Reshaping a minibinder against MntR

The target is MntR, a bacterial transcriptional regulator that senses manganese.

Target sequence: MSQEITVSKEDYLKAIIEAESEGHTVIAALLAQWLEVSAPAVTKAVKRLREDGYIEAGREGALKLTTKGREAAHRTALRHHLVERMLSEMFGMEWHQIHTEAERLEHAISPAFEAKLIEKLGEEGDCPHGNKVLPETPAQIKRRGLVALSEATENTDYVVASLYERDSGLLEFLHELGIGPKVAVRVQRRNYDNTMQIKTPNGSVTLGQSAAIRVWVRPSPGSGTRLGTADEPRRRKKT

Starting binder, 79 residues: MSKKKKDEEEDKEAKELLEALIEFLKDLARKLSDDGDDEKRRELLRWIEEFEKLMRKKRVSVDGIMDILFKMARKRRKR

Predicted complex (target, then binder):
């Protein structure tokens, strides 16, 4: 028997902006799936959000955030981000455990407490998973110089820059493999079945495509840096 | 809006946050007990006691909560 879950206005707005960043056309069915609530519950919530001016209808049932809705979603994203950094920096919680706990705690955070967190932690910076405060599209992430691990060049050194944080099972899986923020990785080869052999400091592991698309990496400075020239990287002309 | 009414609303919000923090920390302490990390668990229990002392006061403020959090953060950095 499943328990009824209360989903707040903030949860709906955050889900909409996150789904938009992932390239989805946001419709009621998607929200029901993402938030694990019934279709009638979504219909009622969407109607109220529209009446309150947070969303508007687009073509073919698509839901779009208004300026007011986008501002509220951004504030919710900031609060989540601040709680994650508090859990990491003040409580010492490890990156793979933080997202779920932050979601539990963020609804208890008052504006006065949020202001104090901003004073201590700042509004900018990456969450413990390496993500920006505001959800980013893949194009925006690539513009920052990051590459999806699934698309990384073989035999090139990279460092993990960010990980998709909404899937706690994925984060726990990656953690067990030794793949996490700031970890050095290298794609050794791509296998016929679309898996990849990844070298980590803990050894070599096999990673599937579905996980690899959720890991963003940055080319390592060691690939042709001034310090790297002492190790005679063979035949590389550019860095 | 009266000053007394505003102070009562702020006190209520701070108490709700403090209760959530205490519950969260107690859950964390239980996880540390399962892992057998007695030193971290005992340290965390001391901080929980500090938060519980604050909860028993007539009024609770965000500043009081933040003072304890800053002490926790400073001790972690000295490790």
């Amino acid at each position: 028997m499943s328990q009824e879950i209360t989903v707040s206005k903030e949860d709906y707005l955050k889900a909409i902006i996150e789904a938009e960043s992932e390239g989805h056309t946001v419709i009621a069915a998607l929200l029901a799936q993402w938030l694990e609530v019934s279709a009638p519950a979504v219909t009622k919530a969407v109607k109220r959000l529209r009446e309150d001016g947070y969303i508007e209808a687009g073509r073919e049932g698509a839901l779009k955030l208004t300026t007011k809705g986008r501002e509220a979603a951004h504030r919710t994203a900031l609060r989540h981000h601040l709680v994650e950094r508090m859990l990491s920096e003040m409580f010492g919680m490890e990156w793979h455990q933080i997202h779920t706990e932050a979601e539990r705690l963020e609804h208890a955070i008052s504006p006065a407490f949020e202001a104090k967190l901003i004073e201590k932690l700042g509004e900018e910076g990456d969450c413990p998973h390496g993500n920006k405060v505001l959800p980013e599209t893949p194009a925006q992430i690539k513009r920052r110089g990051l590459v999806a691990l699934s698309e990384a060049t073989e035999n090139t050194d990279y460092v993990v820059a960010s990980l998709y944080e909404r899937d706690s099972g994925l984060l726990e899986f990656l953690h067990e493999l030794g793949i996490g923020p700031k970890v050095a990785v290298r794609v050794q080869r791509r296998n016929y079945d679309n898996t990849m052999q990844i070298k980590t400091p803990n050894g070599s592991v096999t990673l599937g495509q579905s996980a690899a698309i959720r890991v963003w990496v940055r080319p390592s400075p060691g690939s042709g840096t001034r310090l790297g020239t002492a190790d005679e990287p063979r035949r590389r002309k550019k860095t | 809006m009266s000053k007394k009414k505003k102070d009562e609303e702020e006190d209520k919000e701070a108490k709700e946050l403090l209760e959530a923090l205490i519950e969260f920390l107690k859950d964390l302490a239980r996880k540390l007990s399962d892992d057998g990390d007695d030193e971290k668990r005992r340290e965390l229990l001391r901080w929980i006691e500090e938060f519980e002392k604050l909860m028993r006061k007539k009024r609770v403020s965000v500043d009081g909560i933040m003072d304890i959090l800053f002490k926790m953060a400073r001790k972690r950095r000295k490790r």

The site is mostly helical. It combines hydrophobic residues, including Met90, Phe91, Leu105 and Phe113, with charged ones: Glu89, Glu101, Arg104, Lys116 and Lys120. The binder meets it with helices 1 and 3 and serves as our first working design. Below, residues numbered 86 and higher are the target's, and all lower numbers are the binder's. Structures and binding effects alike are computed, not measured, and could be mistaken.

Next to the working design, the Phe24→Tyr + Met72→Leu variant is predicted to bind worse. Phe24, on helix 1, rests against the target's Leu87 and Glu101, while Met72, on helix 3, only grazes Met90. The variant has no reliable pose. Burying tyrosine's hydroxyl may be costly, but either mutation could be responsible, and neither is kept.

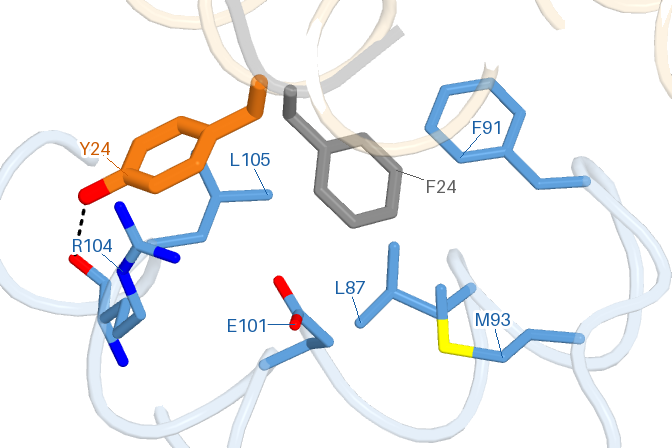
Phe24→Tyr near the target's Leu87, Phe91 and Glu101, with the old side chain gray, the new one orange and target residues blue. Each close-up shows one of several predicted models, with close polar atoms joined by dashes; a bond that most other predictions lack is treated as absent in the text.

After Ala73→Arg + Arg77→Asp, the binder is expected to hold the target more tightly. On helix 3, Arg73 preserves alanine's contact with Met90 and adds a salt bridge to Glu89. That charge pair is the likelier cause, since position 77 makes no lasting contact either way. Both mutations enter the working design.

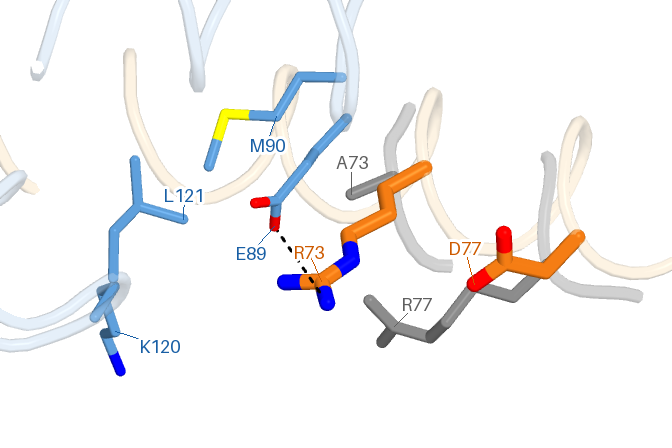
Ala73→Arg + Arg77→Asp, with the target's Glu89 and Met90.

The Leu17→Ile + Phe70→Glu + Met72→Phe change is computed to be roughly neutral. On helix 1, Ile17 retains Ile109 and Phe113 but loses Ala108. On helix 3, Glu70 keeps Lys120 but loses Met90, and Phe72 leaves Phe91, which the binder's Trp47 now touches. Gains and losses may cancel. The working design stays.

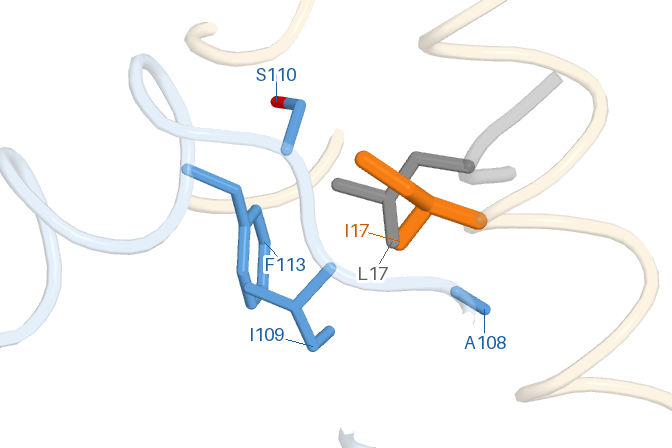
Leu17→Ile beside the target's Ala108, Ile109 and Phe113.

From what the model says, Lys31→Glu + Ile65→Phe + Leu69→Phe + Met72→Lys likely diminishes binding greatly. No convincing pose emerges. Lys31, on helix 1, had paired with Glu101, which glutamate would repel. Ile65, Leu69 and Met72 had covered Phe113, Met90 and Phe91 between them, where bulky rings could crowd and lysine could bury a charge. The causes cannot be separated, and all are dropped.

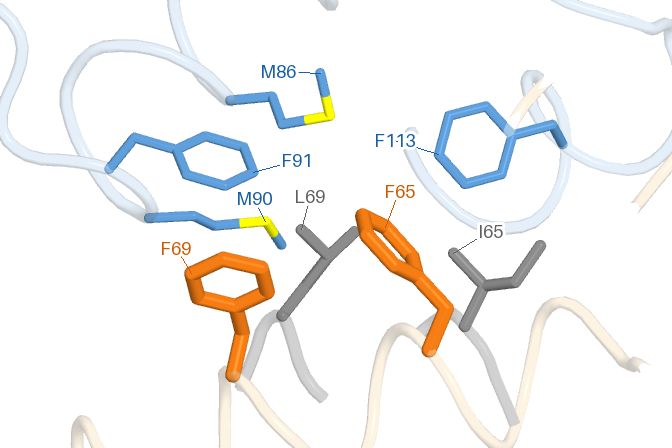
Ile65→Phe + Leu69→Phe among the target's Met90, Phe91 and Phe113.

The binder is altered by Glu16→Val + Val62→Ala, and its predicted grip tightens. On helix 1, Val16 reaches Ala108, whereas glutamate had no stable partner. On helix 3, the smaller Ala62 stays against Ala112 and Phe113 but releases Lys116. Extra hydrophobic contact or a closer fit could explain the gain. Both carry forward.

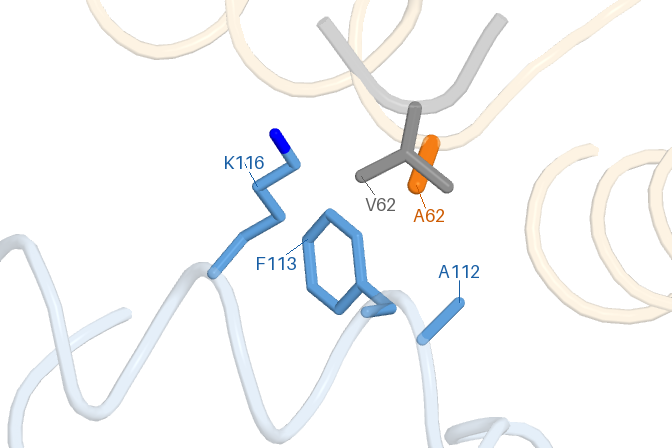
Val62→Ala facing the target's Ala112, Phe113 and Lys116.

When introduced into this binder, Glu10→Gln + Lys31→Met is predicted to impair binding severely. Position 10, on helix 1, has no steady partner before or after. Met31 loses lysine's now marginal contact with Glu101, and Ala62 slips off Ala112. Losing positive charge near Glu101 may matter, but these small changes hardly explain so large a drop. The pair is discarded.

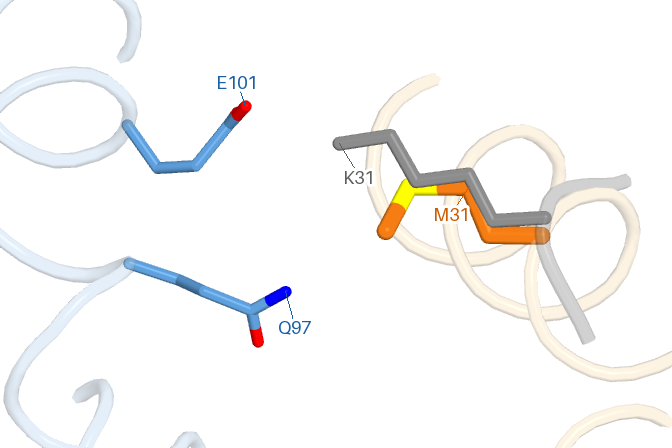
Lys31→Met near the target's Gln97 and Glu101.

Next to the working design, the Glu13→Thr + Leu17→Ile + Ile65→Ala + Leu69→Tyr variant binds far worse in the model. It cannot be placed with confidence. Glu13, on helix 1, had touched Ser110, and Ile17 was tolerated earlier. Suspicion falls on helix 3, where Ala65 would uncover Phe113 and Tyr69 would push a large, polar-tipped ring among Met86, Met90 and Phe91. Nothing is retained.

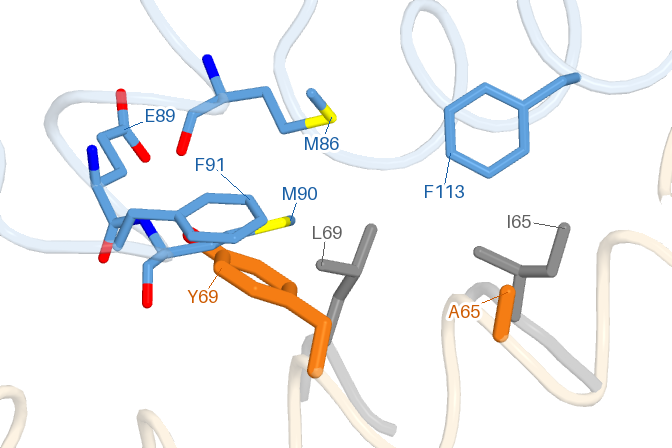
Ile65→Ala + Leu69→Tyr, laid onto the earlier design's pose, with the target's Met86, Met90, Phe91 and Phe113.

After Leu21→His + Leu69→Ala, the binder is expected to hold on much more loosely. Again the pose is uncertain. Histidine puts a polar ring where Leu21, on helix 1, met Leu105, and alanine is probably too short for the hydrophobic patch Leu69 filled. Both leucines stay.

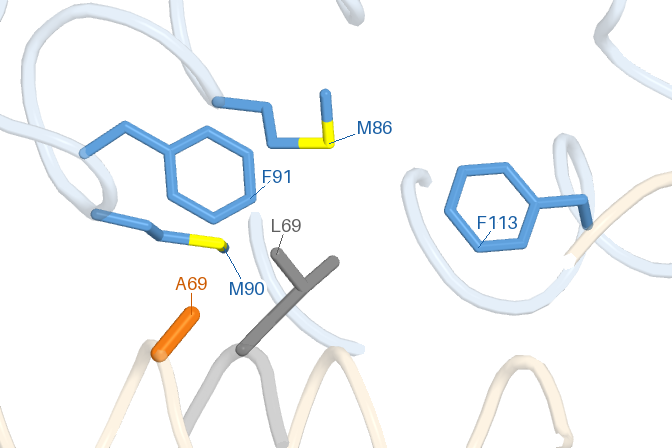
Leu69→Ala amid the target's Met86, Met90, Phe91 and Phe113.

The Glu10→Tyr + Glu13→Ser + Leu17→Trp + Ile65→Ala change hurts predicted binding badly. With no dependable pose, we reason from the old contacts. Tryptophan may not fit Leu17's place against Ala108, Ile109 and Phe113, while the shorter Ser13 and Ala65 may lose Ser110 and Phe113, respectively. Glu10 had no contact to lose. The working design stands.

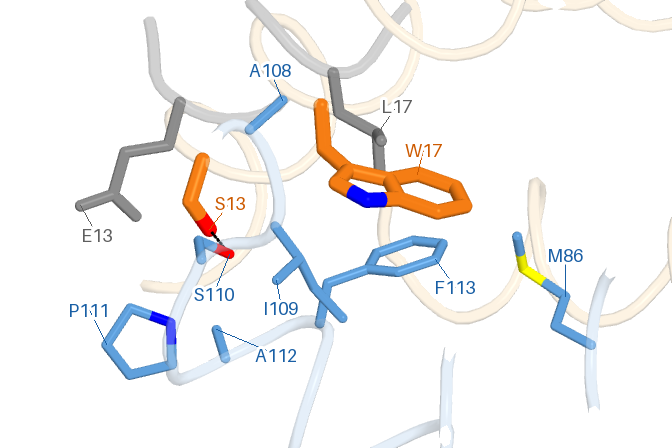
Glu13→Ser + Leu17→Trp beside the target's Ala108, Ile109, Ser110 and Phe113.

From what the model says, Asp27→Arg + Leu28→Met + Phe70→Trp likely enhances binding. On helix 1, position 27 switches its salt bridge from Arg104 to Glu101, although it now sits near Arg104's like charge. Met28 gives up Met93 and brushes Phe91. Trp70 offers a broader ring to the same Met90 and Lys120. Elsewhere, Leu21 gains Phe91, Met66 gains Met90, and Leu17 loses Ile109. No single mutation can take the credit, and all three are adopted.

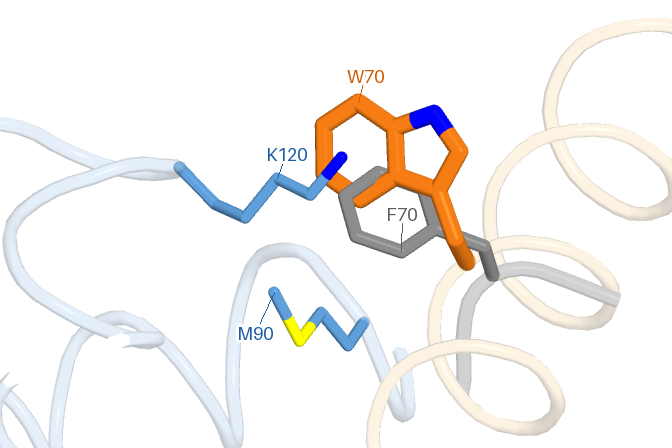
Phe70→Trp against the target's Met90 and Lys120.

The binder is altered by Met28→Ile + Lys31→Leu + Leu69→Ile, and its modelled grip stays about the same. Ile69 keeps Met90, Phe91 and Phe113, losing Met86, so a similarly sized aliphatic residue seems acceptable. Ile28 grazes Met93 instead of Phe91, Leu31 loses lysine's faint contacts, and Arg73's salt bridge disappears. Lys31 looks dispensable here, perhaps because Arg27 now pairs with Glu101. The working design is unchanged.

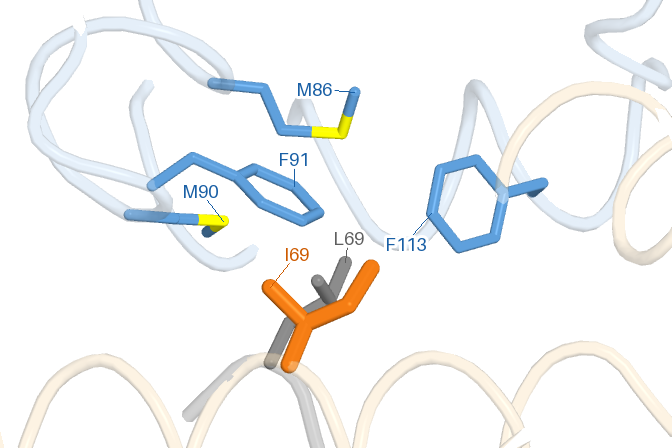
Leu69→Ile with the target's Met86, Met90, Phe91 and Phe113.

When introduced into this binder, Ile65→Tyr + Met66→Phe is predicted to impair binding sharply. Yet on helix 3, Tyr65 still meets Phe113, and Phe66 keeps methionine's partners: Met90, Phe113, Lys116, Leu117 and Lys120. The rings may disturb their neighbors' fit, since Leu69 loses Met86, and Leu21 and Met72 lose Phe91, despite new contacts from Leu17 and Trp47. Neither mutation is kept.

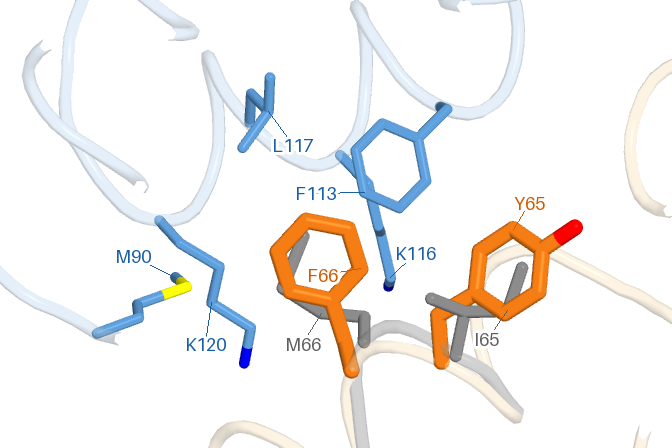
Ile65→Tyr + Met66→Phe near the target's Met90, Phe113 and Leu117.

Next to the working design, the Leu21→Tyr + Leu25→Ala variant is computed to bind far worse. Tyr21 adds Met86 and Phe113 to leucine's Phe91 and Leu105, while Ala25, also on helix 1, loses Phe91. Touching more residues need not mean fitting better: tyrosine may crowd this spot or bury its hydroxyl unpaired. The variant is set aside.

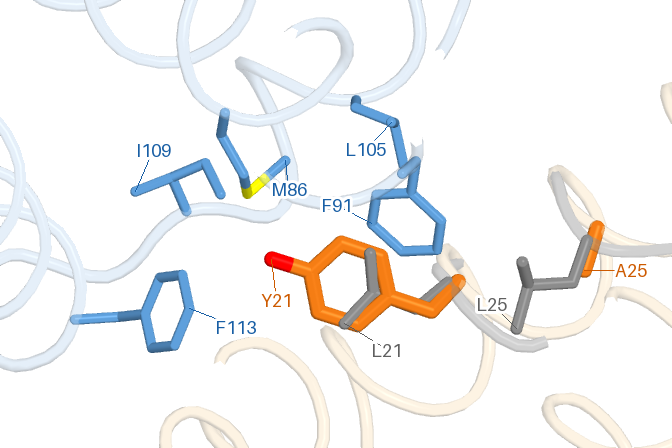
Leu21→Tyr + Leu25→Ala with the target's Met86, Phe91, Leu105 and Phe113.

After Phe24→Leu + Arg73→Tyr, the binder is expected to hold on about as tightly as before. Leu24 keeps Phe91 and Glu101 but loses Leu87 and Met93. Tyr73 trades the salt bridge for packing against Glu89 and Met90. Neither the ring at 24 nor the charge at 73 seems essential, but the working design stays.

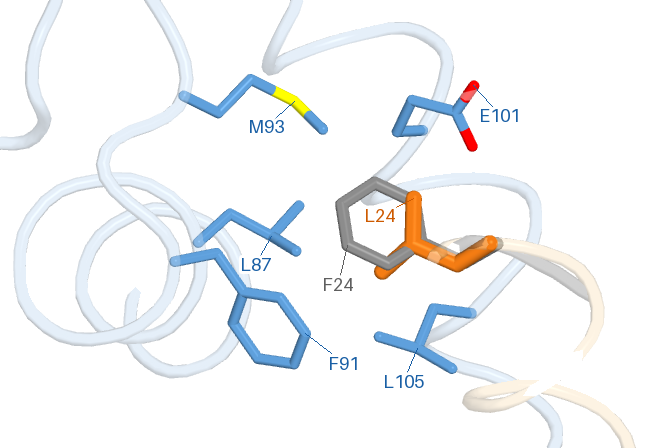
Phe24→Leu near the target's Leu87, Phe91, Met93 and Glu101.

The Leu21→Gln + Met66→Phe + Asp77→Leu change greatly hurts predicted binding. Polar Gln21 leaves Phe91 and only skims Met86, Leu105 and Phe113. Phe66 again keeps methionine's partners, and position 77 stays off the target. Weakened hydrophobic packing at 21 is plausible, though Phe66 also appeared in an earlier large loss. None carries forward.

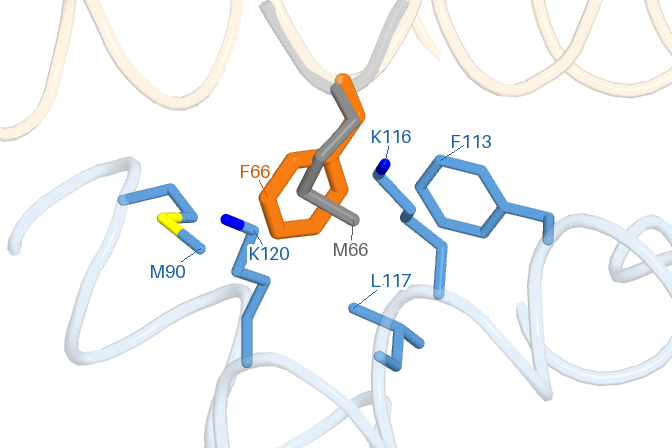
Met66→Phe among the target's Met90, Phe113, Lys116, Leu117 and Lys120.

From what the model says, Glu10→Leu + Phe24→Leu + Leu25→Ala + Arg46→Asn likely enhances binding. This time Leu24 retains all of phenylalanine's partners. Ala25 scarcely reaches Phe91, but Met28 now settles against it, and Met72 gains Met90 as Met66 loses it. Position 10 and helix 2's position 46 make no lasting contact. Smaller side chains may let helix 1 seat better, although the contacts do not establish this. Ala25's presence here also points to Tyr21 as the earlier problem. All four are kept.

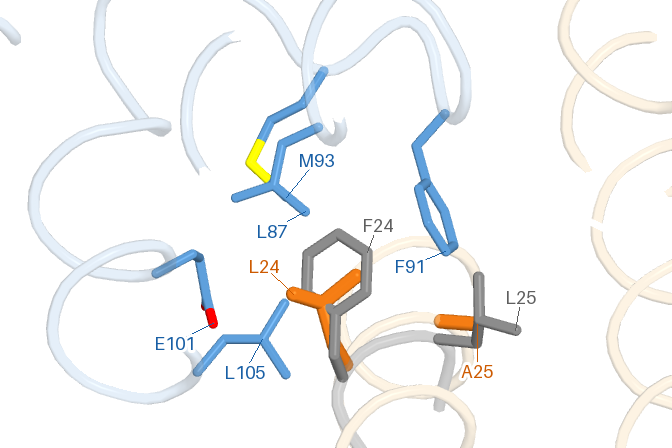
Phe24→Leu + Leu25→Ala beside the target's Leu87, Phe91, Met93 and Glu101.

This working design is the best overall, with a confidently modelled interface and far better predicted binding than the start.

Final sequence: MSKKKKDEELDKEAKVLLEALIELAKRMARKLSDDGDDEKRRELLNWIEEFEKLMRKKRVSADGIMDILWKMRRKRDKR

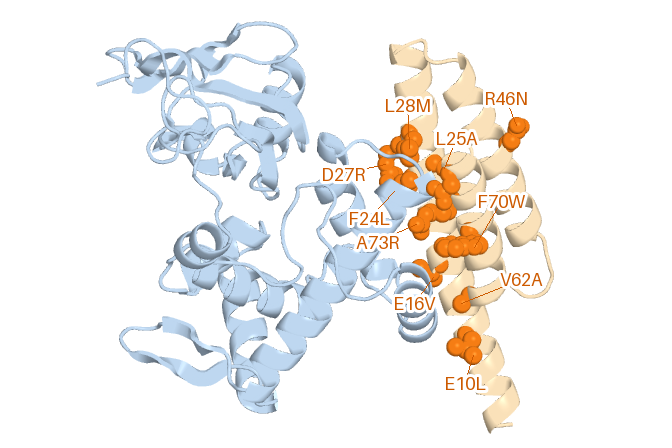
The final complex, target pale blue and binder pale orange, with side chains that differ from the start as orange spheres.

The predictions favor a binder that covers the target's Met90, Phe91, Leu105 and Phe113 with medium-sized hydrophobic side chains: leucine or isoleucine at 17 and 69, leucine at 21, isoleucine at 65 and methionine at 66. Position 24 accepts leucine or phenylalanine, and methionine suits 28 and 72. Alanine fits at 25 and 62, and tryptophan at 70, against Met90 and Lys120.

Around this core, the favored design pairs Arg27 with Glu101, Asp63 with Lys116 and Arg73 with Glu89, though the last pair is replaceable. Arg76 also hydrogen-bonds to Glu89's backbone.

The predictions disfavor polar side chains at 21, aromatic rings at 21, 65, 66 and 69, alanine at 65 or 69, and possibly tryptophan at 17 or loss of positive charge near Glu101. Because every variant combines mutations, these preferences remain inferences.